A tryptophan, the only one in a site rich in glutamates, marks the patch of the divalent-cation tolerance protein CutA (from the PVC group) that this nanobody is modelled against. Every structure described here, and every gain, loss or lack of change, is a computational estimate rather than a measurement.

Target: MLKLIQTTVAEAQQAEQLARRIIERSLAACVQMVPIRSTYRWQGAIEQSAEVLLLMKTSEARATALMQFLADEHPYEVPEIVATDLTDVSEPYAAWVADQTEKDGVHT

Starting nanobody: QVQLQESGGGLVQAGGSLRLSCAASGNISSRSSMGWYRQAPGKEREFVAAISYSGMTSYADSVKGRFTISRDNAKNTVYLQMNSLKPEDTAVYYCASQNRKYWGQGTQVTVSS

In silico complex, binder last:
């Protein structure tokens, strides 16, 4: 079972560094970064900010470790860290994700 | 009621060094990420460096290898060590916390050739 994990950060450079560290630790096979705008209420006013959305594809075995890593390393105090199941995945992609997220760090 | 106070700016010759400090107080969480931005005359504000509570750092390409960000979590203070300074580093340097909701007043850094 593959997992999609999402978070947001303020700057592209923060997203790039976080993504690099996630891949280096085999916590995800892929980190996709998407510029977004967020609208929310803050202190009685509706505000808007530019952010970067990170979409992370990982194995079920690594999902909890990835979420913990994000909680520990995230630049926000209360970060968006959410996960969803990927129920339908092509077999070659699922195998590749499993290979890239092996805890021992051997990748081919 | 978040207050960010920068210090350590000044005039320095090219190739020199400066160390900036940013002390945070008020309602800001001690676990917040903190960072530095800069704005040169006639340019948009640009990202310089950020550090998470756990010490993960991010840098703009233009300063990587020359600048080092660090933090003292007990003092809720962030430092920017700026080495090998160039005239192009001349700017007002701003401290920011969290998702850029809180800003300091800025400190001037001027690098003479």
């Amino acid at each position: 079972m593959l997992k999609l994990i999402q978070t947001t950060v303020a700057e592209a450079q923060q997203a790039e560094q976080l993504a690099r560290r996630i891949i280096e630790r085999s916590l995800a096979a892929c980190v996709q970064m998407v510029p977004i705008r967020s609208t929310y209420r803050w202190q009685g006013a509706i505000e808007q900010s530019a952010e970067v959305l990170l979409l992370m594809k990982t194995s079920e075995a690594r999902a909890t470790a990835l979420m913990q890593f994000l909680a520990d390393e995230h630049p926000y105090e209360v970060p968006e860290i959410v996960a969803t199941d990927l129920t339908d995945v092509s077999e070659p992609y699922a195998a590749w994700v499993a290979d890239q997220t092996e805890k021992d760090g051997v990748h081919t | 009621q978040v207050q960010l106070q920068e210090s350590g700016g000044g005039l320095v010759q090219a190739g020199g060094s400066l160390r900036l400090s940013c002390a945070a107080s008020g309602n800001i969480s001690s676990r917040s990420s903190m960072g530095w931005y800069r704005q040169a005359p006639g340019k948009e504000r640009e990202f310089v460096a950020a550090i998470s509570y756990s010490g993960m750092t991010s840098y703009a390409d233009s300063v990587k290898g020359r600048f080092t960000i660090s933090r003292d979590n007990a003092k809720n203070t962030v430092y920017l060590q700026m080495n090998s300074l160039k005239p192009e580093d001349t700017a007002v340097y701003y401290c920011a916390s969290q998702n850029r909701k809180y800003w300091g007043q800025g400190t001037q850094v001027t690098v003479s050739s």

Numbering runs sequentially along each chain, with no antibody scheme. At the start, the nanobody's CDR1 loop meets target P75 and E77, CDR2 lies against target helices, and CDR3 reaches the strands around that tryptophan, W42. Each design makes swaps in the parent, the best nanobody so far.

What happens with S33A in CDR1 and N99F in CDR3?

Prediction: The pair is computed to be unfavorable. In the parent, S33 shares a backbone hydrogen bond with target P75, and N99 rests against target Y76. The new design has no reliable pose, so neither swap can be singled out.

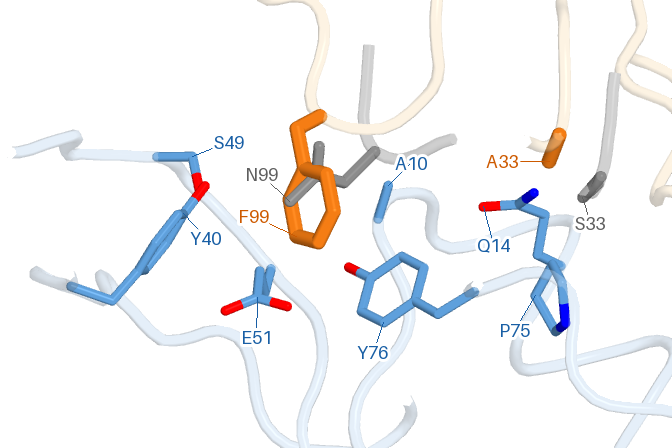
S33A and N99F near target P75 and Y76, with old side chains gray, new ones orange and target residues blue. Here and below, any dashes link polar atoms that lie close in one sampled model; the discussion ignores those that don't recur across predictions.

What does N99R do alone?

Prediction: It is computed to be about neutral, and the parent stays. Arginine leans on target Y76 as asparagine does. Elsewhere, binder M56 trades target R21 for Q17, while binder K101 loses its hydrogen bond to target Y40.

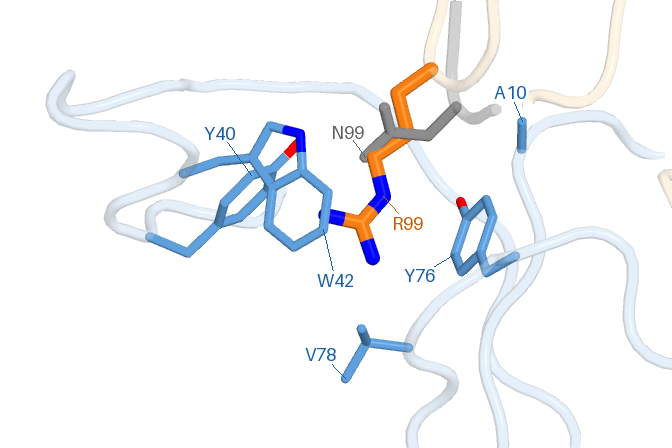
N99R beside target Y40, W42 and Y76.

How does CDR3 respond to N99D with K101S?

Prediction: The design is computed to be unfavorable. The parent's K101 touches target Y40 and W42 and forms a salt bridge with target E47. No dependable pose emerges, but removing a positive charge and adding a negative one plausibly suits this acidic surface poorly.

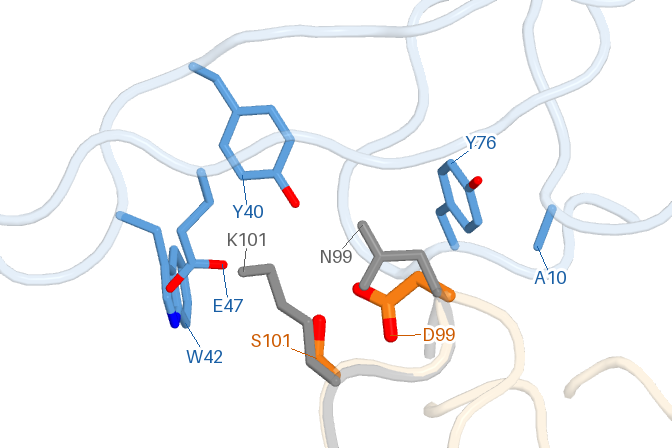
N99D and K101S laid onto the parent's pose, near target W42, E47 and Y76.

What about two aromatics, S33Y and M56W?

Prediction: Together they are computed to be unfavorable. The parent's flexible M56, in CDR2, fits against target L18, R21 and E73. Rigid rings might crowd those helices or target P75, though the pose is too uncertain to tell.

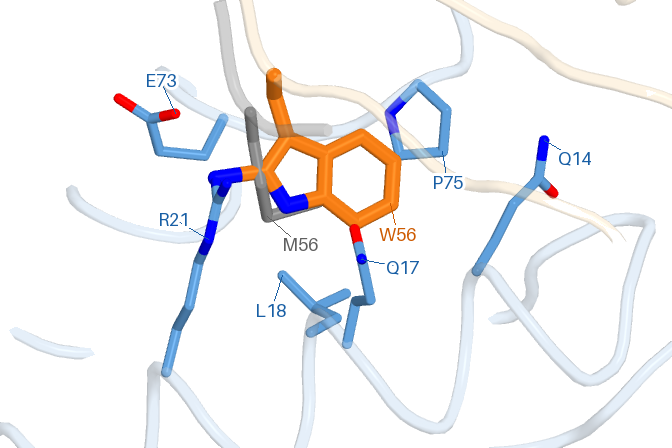
M56W beside target L18, R21 and E73.

How do S32Y in CDR1 and S52A in CDR2 fare?

Prediction: These swaps are computed to be unfavorable. Binder S32 only grazes target P75 and E77, as S52 does target E73 and H74. Such faint contacts do not explain the result, and the design cannot be placed confidently.

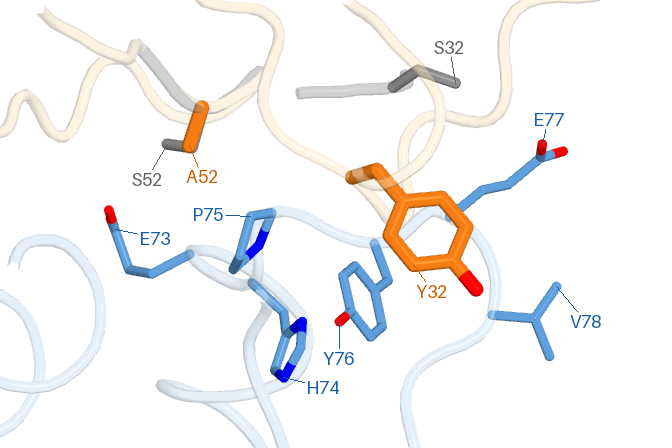
S32Y and S52A laid onto the parent's pose, along target E73 to V78.

What comes of S33T with M56I?

Prediction: The combination is computed to be unfavorable. Both new side chains branch close to the backbone, which could disturb binder position 33 beside target P75 or position 56 against the helices. Without a settled pose, that remains a guess.

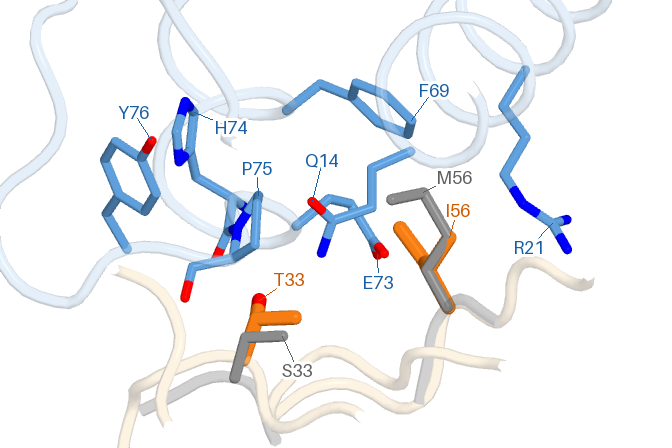
S33T and M56I laid onto the parent's pose, near target R21, E73 and P75.

And K101S with Y102G in CDR3?

Prediction: This design is computed to be unfavorable. Serine cannot make the lysine's salt bridge to target E47, and glycine removes a ring that brushes target W42 and Q43. Either loss could matter, and the pose is unresolved.

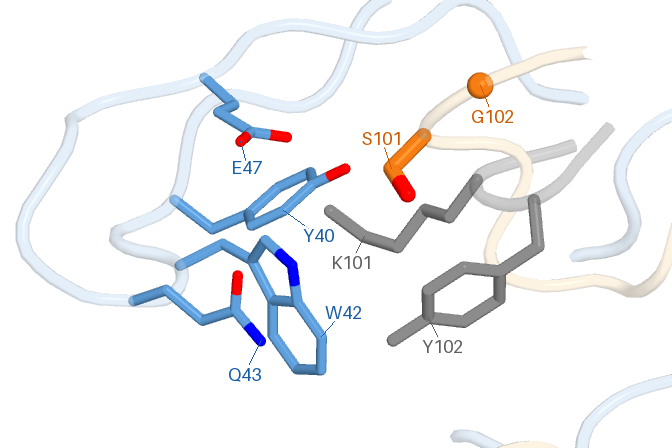
K101S and Y102G laid onto the parent's pose, near target W42, Q43 and E47.

What happens when S33G joins S58Y in CDR2?

Prediction: The pair is computed to be favorable and becomes the parent. Binder G33 keeps the backbone hydrogen bond to target P75, which needs no side chain. Where binder S58 touches only target Q14, tyrosine also covers Q17 and L18. The backbones of binder Y59 and D61 gain hydrogen bonds to target Q17 and Q13, respectively. Either swap, or both, may be responsible.

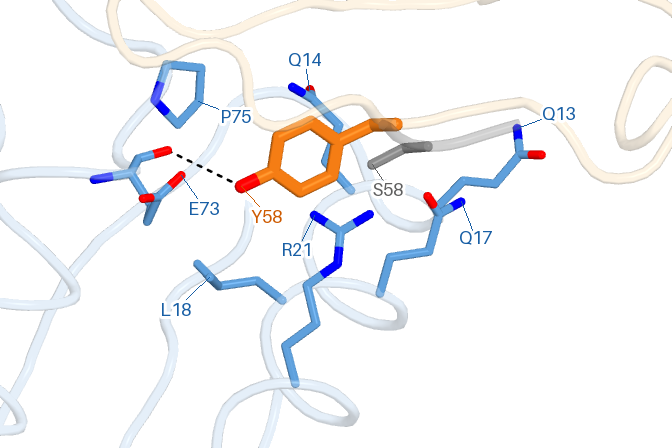
S58Y beside target Q14, Q17 and L18.

How does this parent take Y58D with Y102W?

Prediction: The change is computed to be strongly unfavorable. Aspartate replaces a ring lying on the target helix with a short, charged group. Tryptophan displaces binder Y102, which here touches target W42 and hydrogen-bonds to Q43. No trustworthy pose shows which matters more.

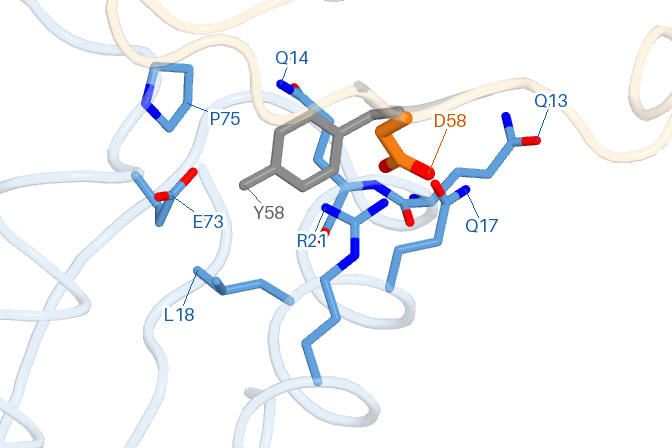
Y58D laid onto the parent's pose, near target Q14, Q17 and L18.

What about R31K in CDR1 together with N99R?

Prediction: This design is computed to be favorable, and both swaps carry forward. Binder R31 has no steady partner, whereas K31 rests on target E77. Binder N99 only skims target W42 and Y76, but R99 lies against target Y40 and Y76 and forms a salt bridge with E51. Since N99R alone is neutral in the starting nanobody, the gain may depend on K31 or on the changed parent.

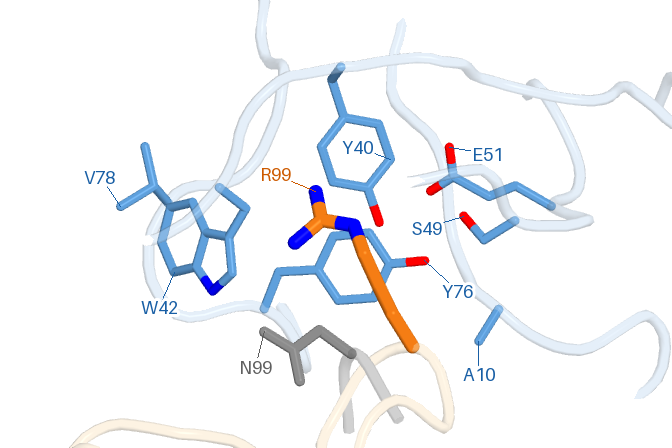
N99R among target Y40, E51 and Y76.

Where do Y58S and R99G lead?

Prediction: They are computed to be strongly unfavorable. The binder gives up both a ring against target Q14, Q17 and P75 and the arginine that pairs with target E51. With two swaps and no clear pose, the cost cannot be divided between them.

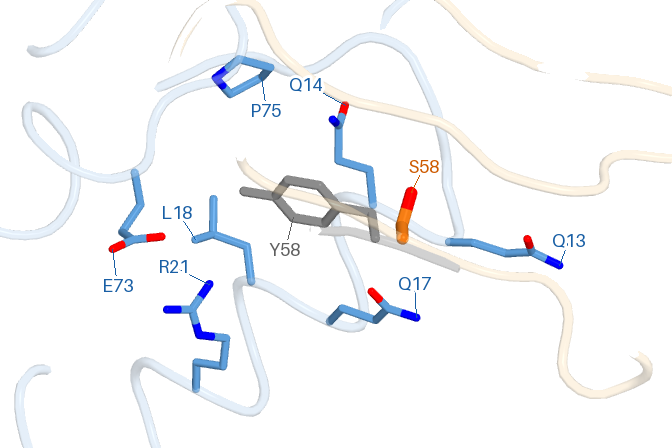
Y58S beside target Q14, Q17 and P75.

What is the effect of S29T in CDR1 with Y59H in CDR2?

Prediction: It is computed to be strongly unfavorable. The parent's S29 hydrogen-bonds to target E77, and its Y59 backbone to target Q17. The new residues could in principle keep both bonds, yet the pose is uncertain, and the contacts offer no explanation.

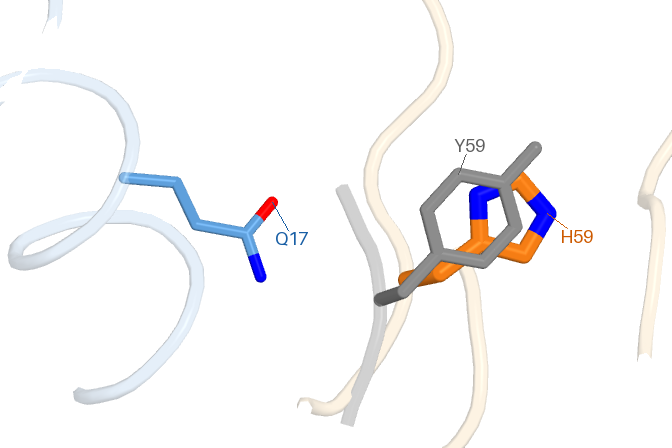
Y59H near target Q17.

How about R100F with Y102L in CDR3?

Prediction: The swaps are computed to be unfavorable. Binder R100 forms a salt bridge with target E11 and hydrogen-bonds to the backbones of target A10 and A50. Phenylalanine can do neither and meets target W42 in a shifted pose. Binder L102 loses the tyrosine's light touch on target Q43, while binder S29 and Q98 lose hydrogen bonds to target E77. The arginine may help hold the nanobody in position.

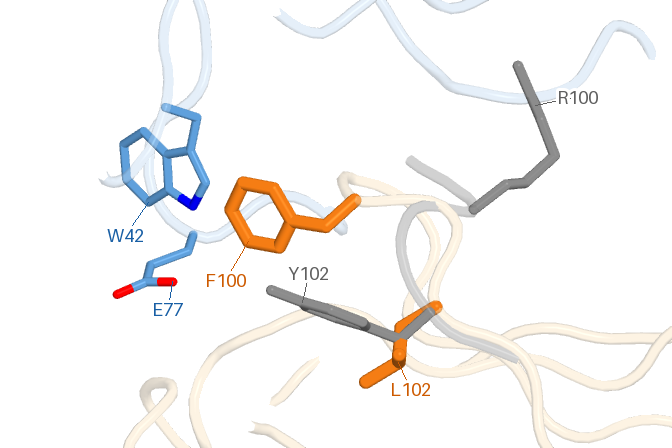
R100F and Y102L near target W42 and E77, with the parent laid onto the new pose.

What do two tyrosines, S52Y and K101Y, bring?

Prediction: The result is computed to be strongly unfavorable. The binder loses its charged partner for target E47, and a large ring replaces a serine just within reach of target E73, H74 and P75. Lost charge and crowding are both plausible, with no firm pose to decide between them.

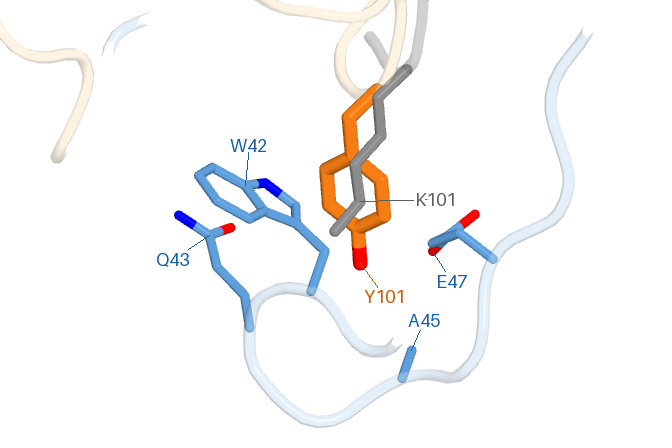
K101Y near target W42, Q43 and E47.

And Y58I paired with Y102N?

Prediction: This pair is computed to be strongly unfavorable. Branched isoleucine may fit poorly where the parent's Y58 meets target Q14, Q17 and P75. Binder Y102 scarcely reaches target Q43, but its swap could also contribute, and the pose is unreliable.

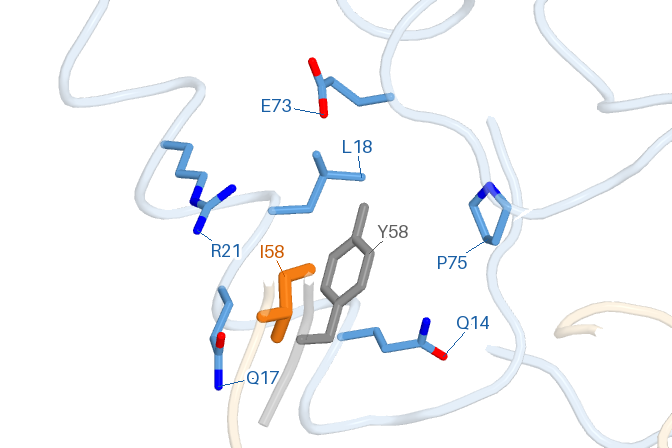
Y58I beside target Q14, Q17 and P75.

What does S29Y do by itself?

Prediction: The swap is computed to be unfavorable. The serine's hydrogen bond to target E77 gives way to a tyrosine contact with target Q43. That suggests a short polar side chain is better placed to meet the glutamate.

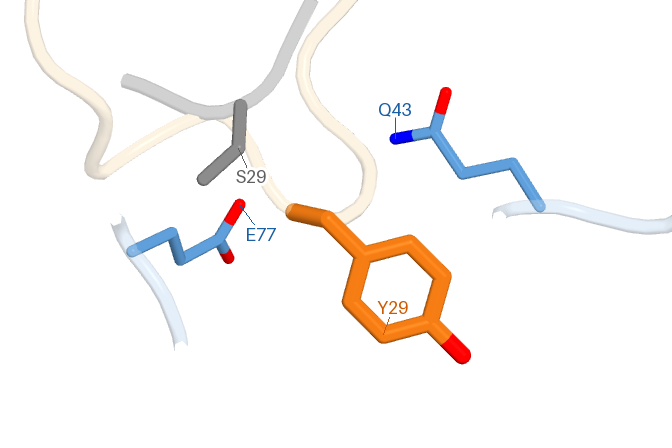
S29Y with target Q43 and E77.

How does G33R fare alone?

Prediction: It is computed to be strongly unfavorable. Binder G33 sits close enough to target P75 for a bond between backbones, and arginine yields no convincing pose. Limited room is a likely reason, consistent with the paired designs carrying alanine, threonine or tyrosine here.

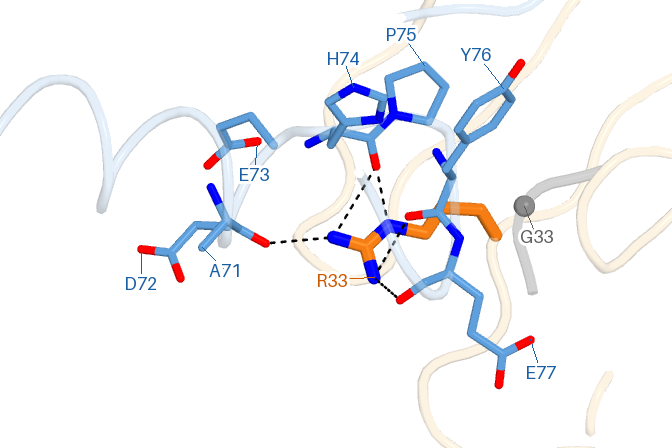
G33R alongside target H74, P75 and Y76.

What does Y58A do by itself?

Prediction: The swap is computed to be strongly favorable, giving a new parent. Tyrosine touches target Q14, Q17 and P75, while alanine sits against Q13 and Q14. Binder A50 now meets target Q14, and binder M56 gains target Q17 and L18 as it leaves E73. Some contacts go, including binder T57's backbone hydrogen bond to target R21. A small nonpolar side chain may let its neighbors settle better against the helix. Serine is also small, but it is polar and never tested as a single swap.

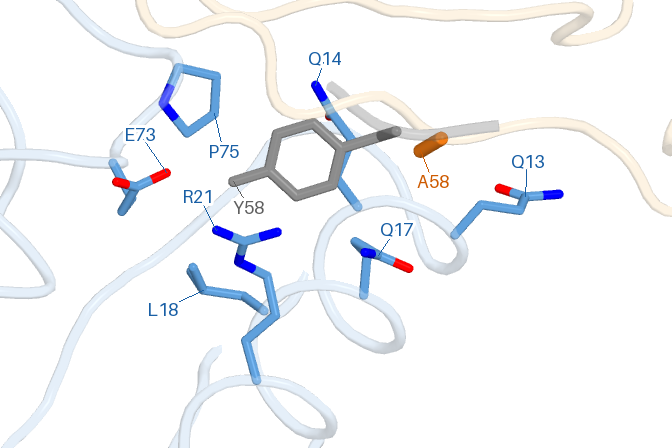
Y58A beside target Q13, Q14 and Q17.

What about S29N?

Prediction: The change is computed to be roughly neutral, so the parent keeps serine. Binder S29 here rests on target E77. Asparagine keeps that contact and adds a hydrogen bond, without evident benefit.

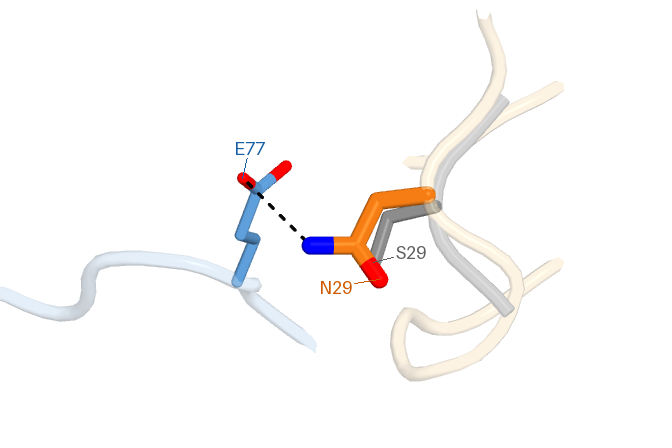
S29N next to target E77.

The best design overall carries R31K, S33G, S58A and N99R. It is computed to be strongly favorable relative to the start, and its interface is predicted with confidence.

Final nanobody: QVQLQESGGGLVQAGGSLRLSCAASGNISSKSGMGWYRQAPGKEREFVAAISYSGMTAYADSVKGRFTISRDNAKNTVYLQMNSLKPEDTAVYYCASQRRKYWGQGTQVTVSS

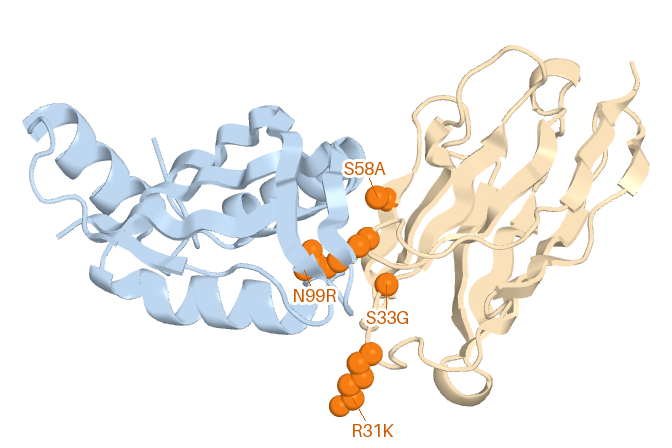
The final complex, with the target pale blue, the nanobody pale orange and side chains that differ from the start as orange spheres.

On this acidic target, the predictions favor a positively charged CDR3. Binder R100 pairs with target E11, and binder K101 with target E47. Binder R99 ends up against target W42 and Y76, hydrogen-bonded to the backbone of V78, while binder Q98 hydrogen-bonds to target E77. The framework contributes too, with the aromatic Y37 and F47 against target E11, though neither is varied.

Where the nanobody comes close, the predictions favor small residues: glycine at binder position 33 beside target P75, serine or asparagine at 29 beside target E77, and, with the clearest single-swap gain, alanine at 58 against target Q13 and Q14. Nearby, the binder's flexible M56 covers target Q17, L18 and R21. The predictions argue against bulk at binder positions 29, 33 and 58. They also disfavor removing the positive charges from CDR3, although that evidence comes only from paired swaps.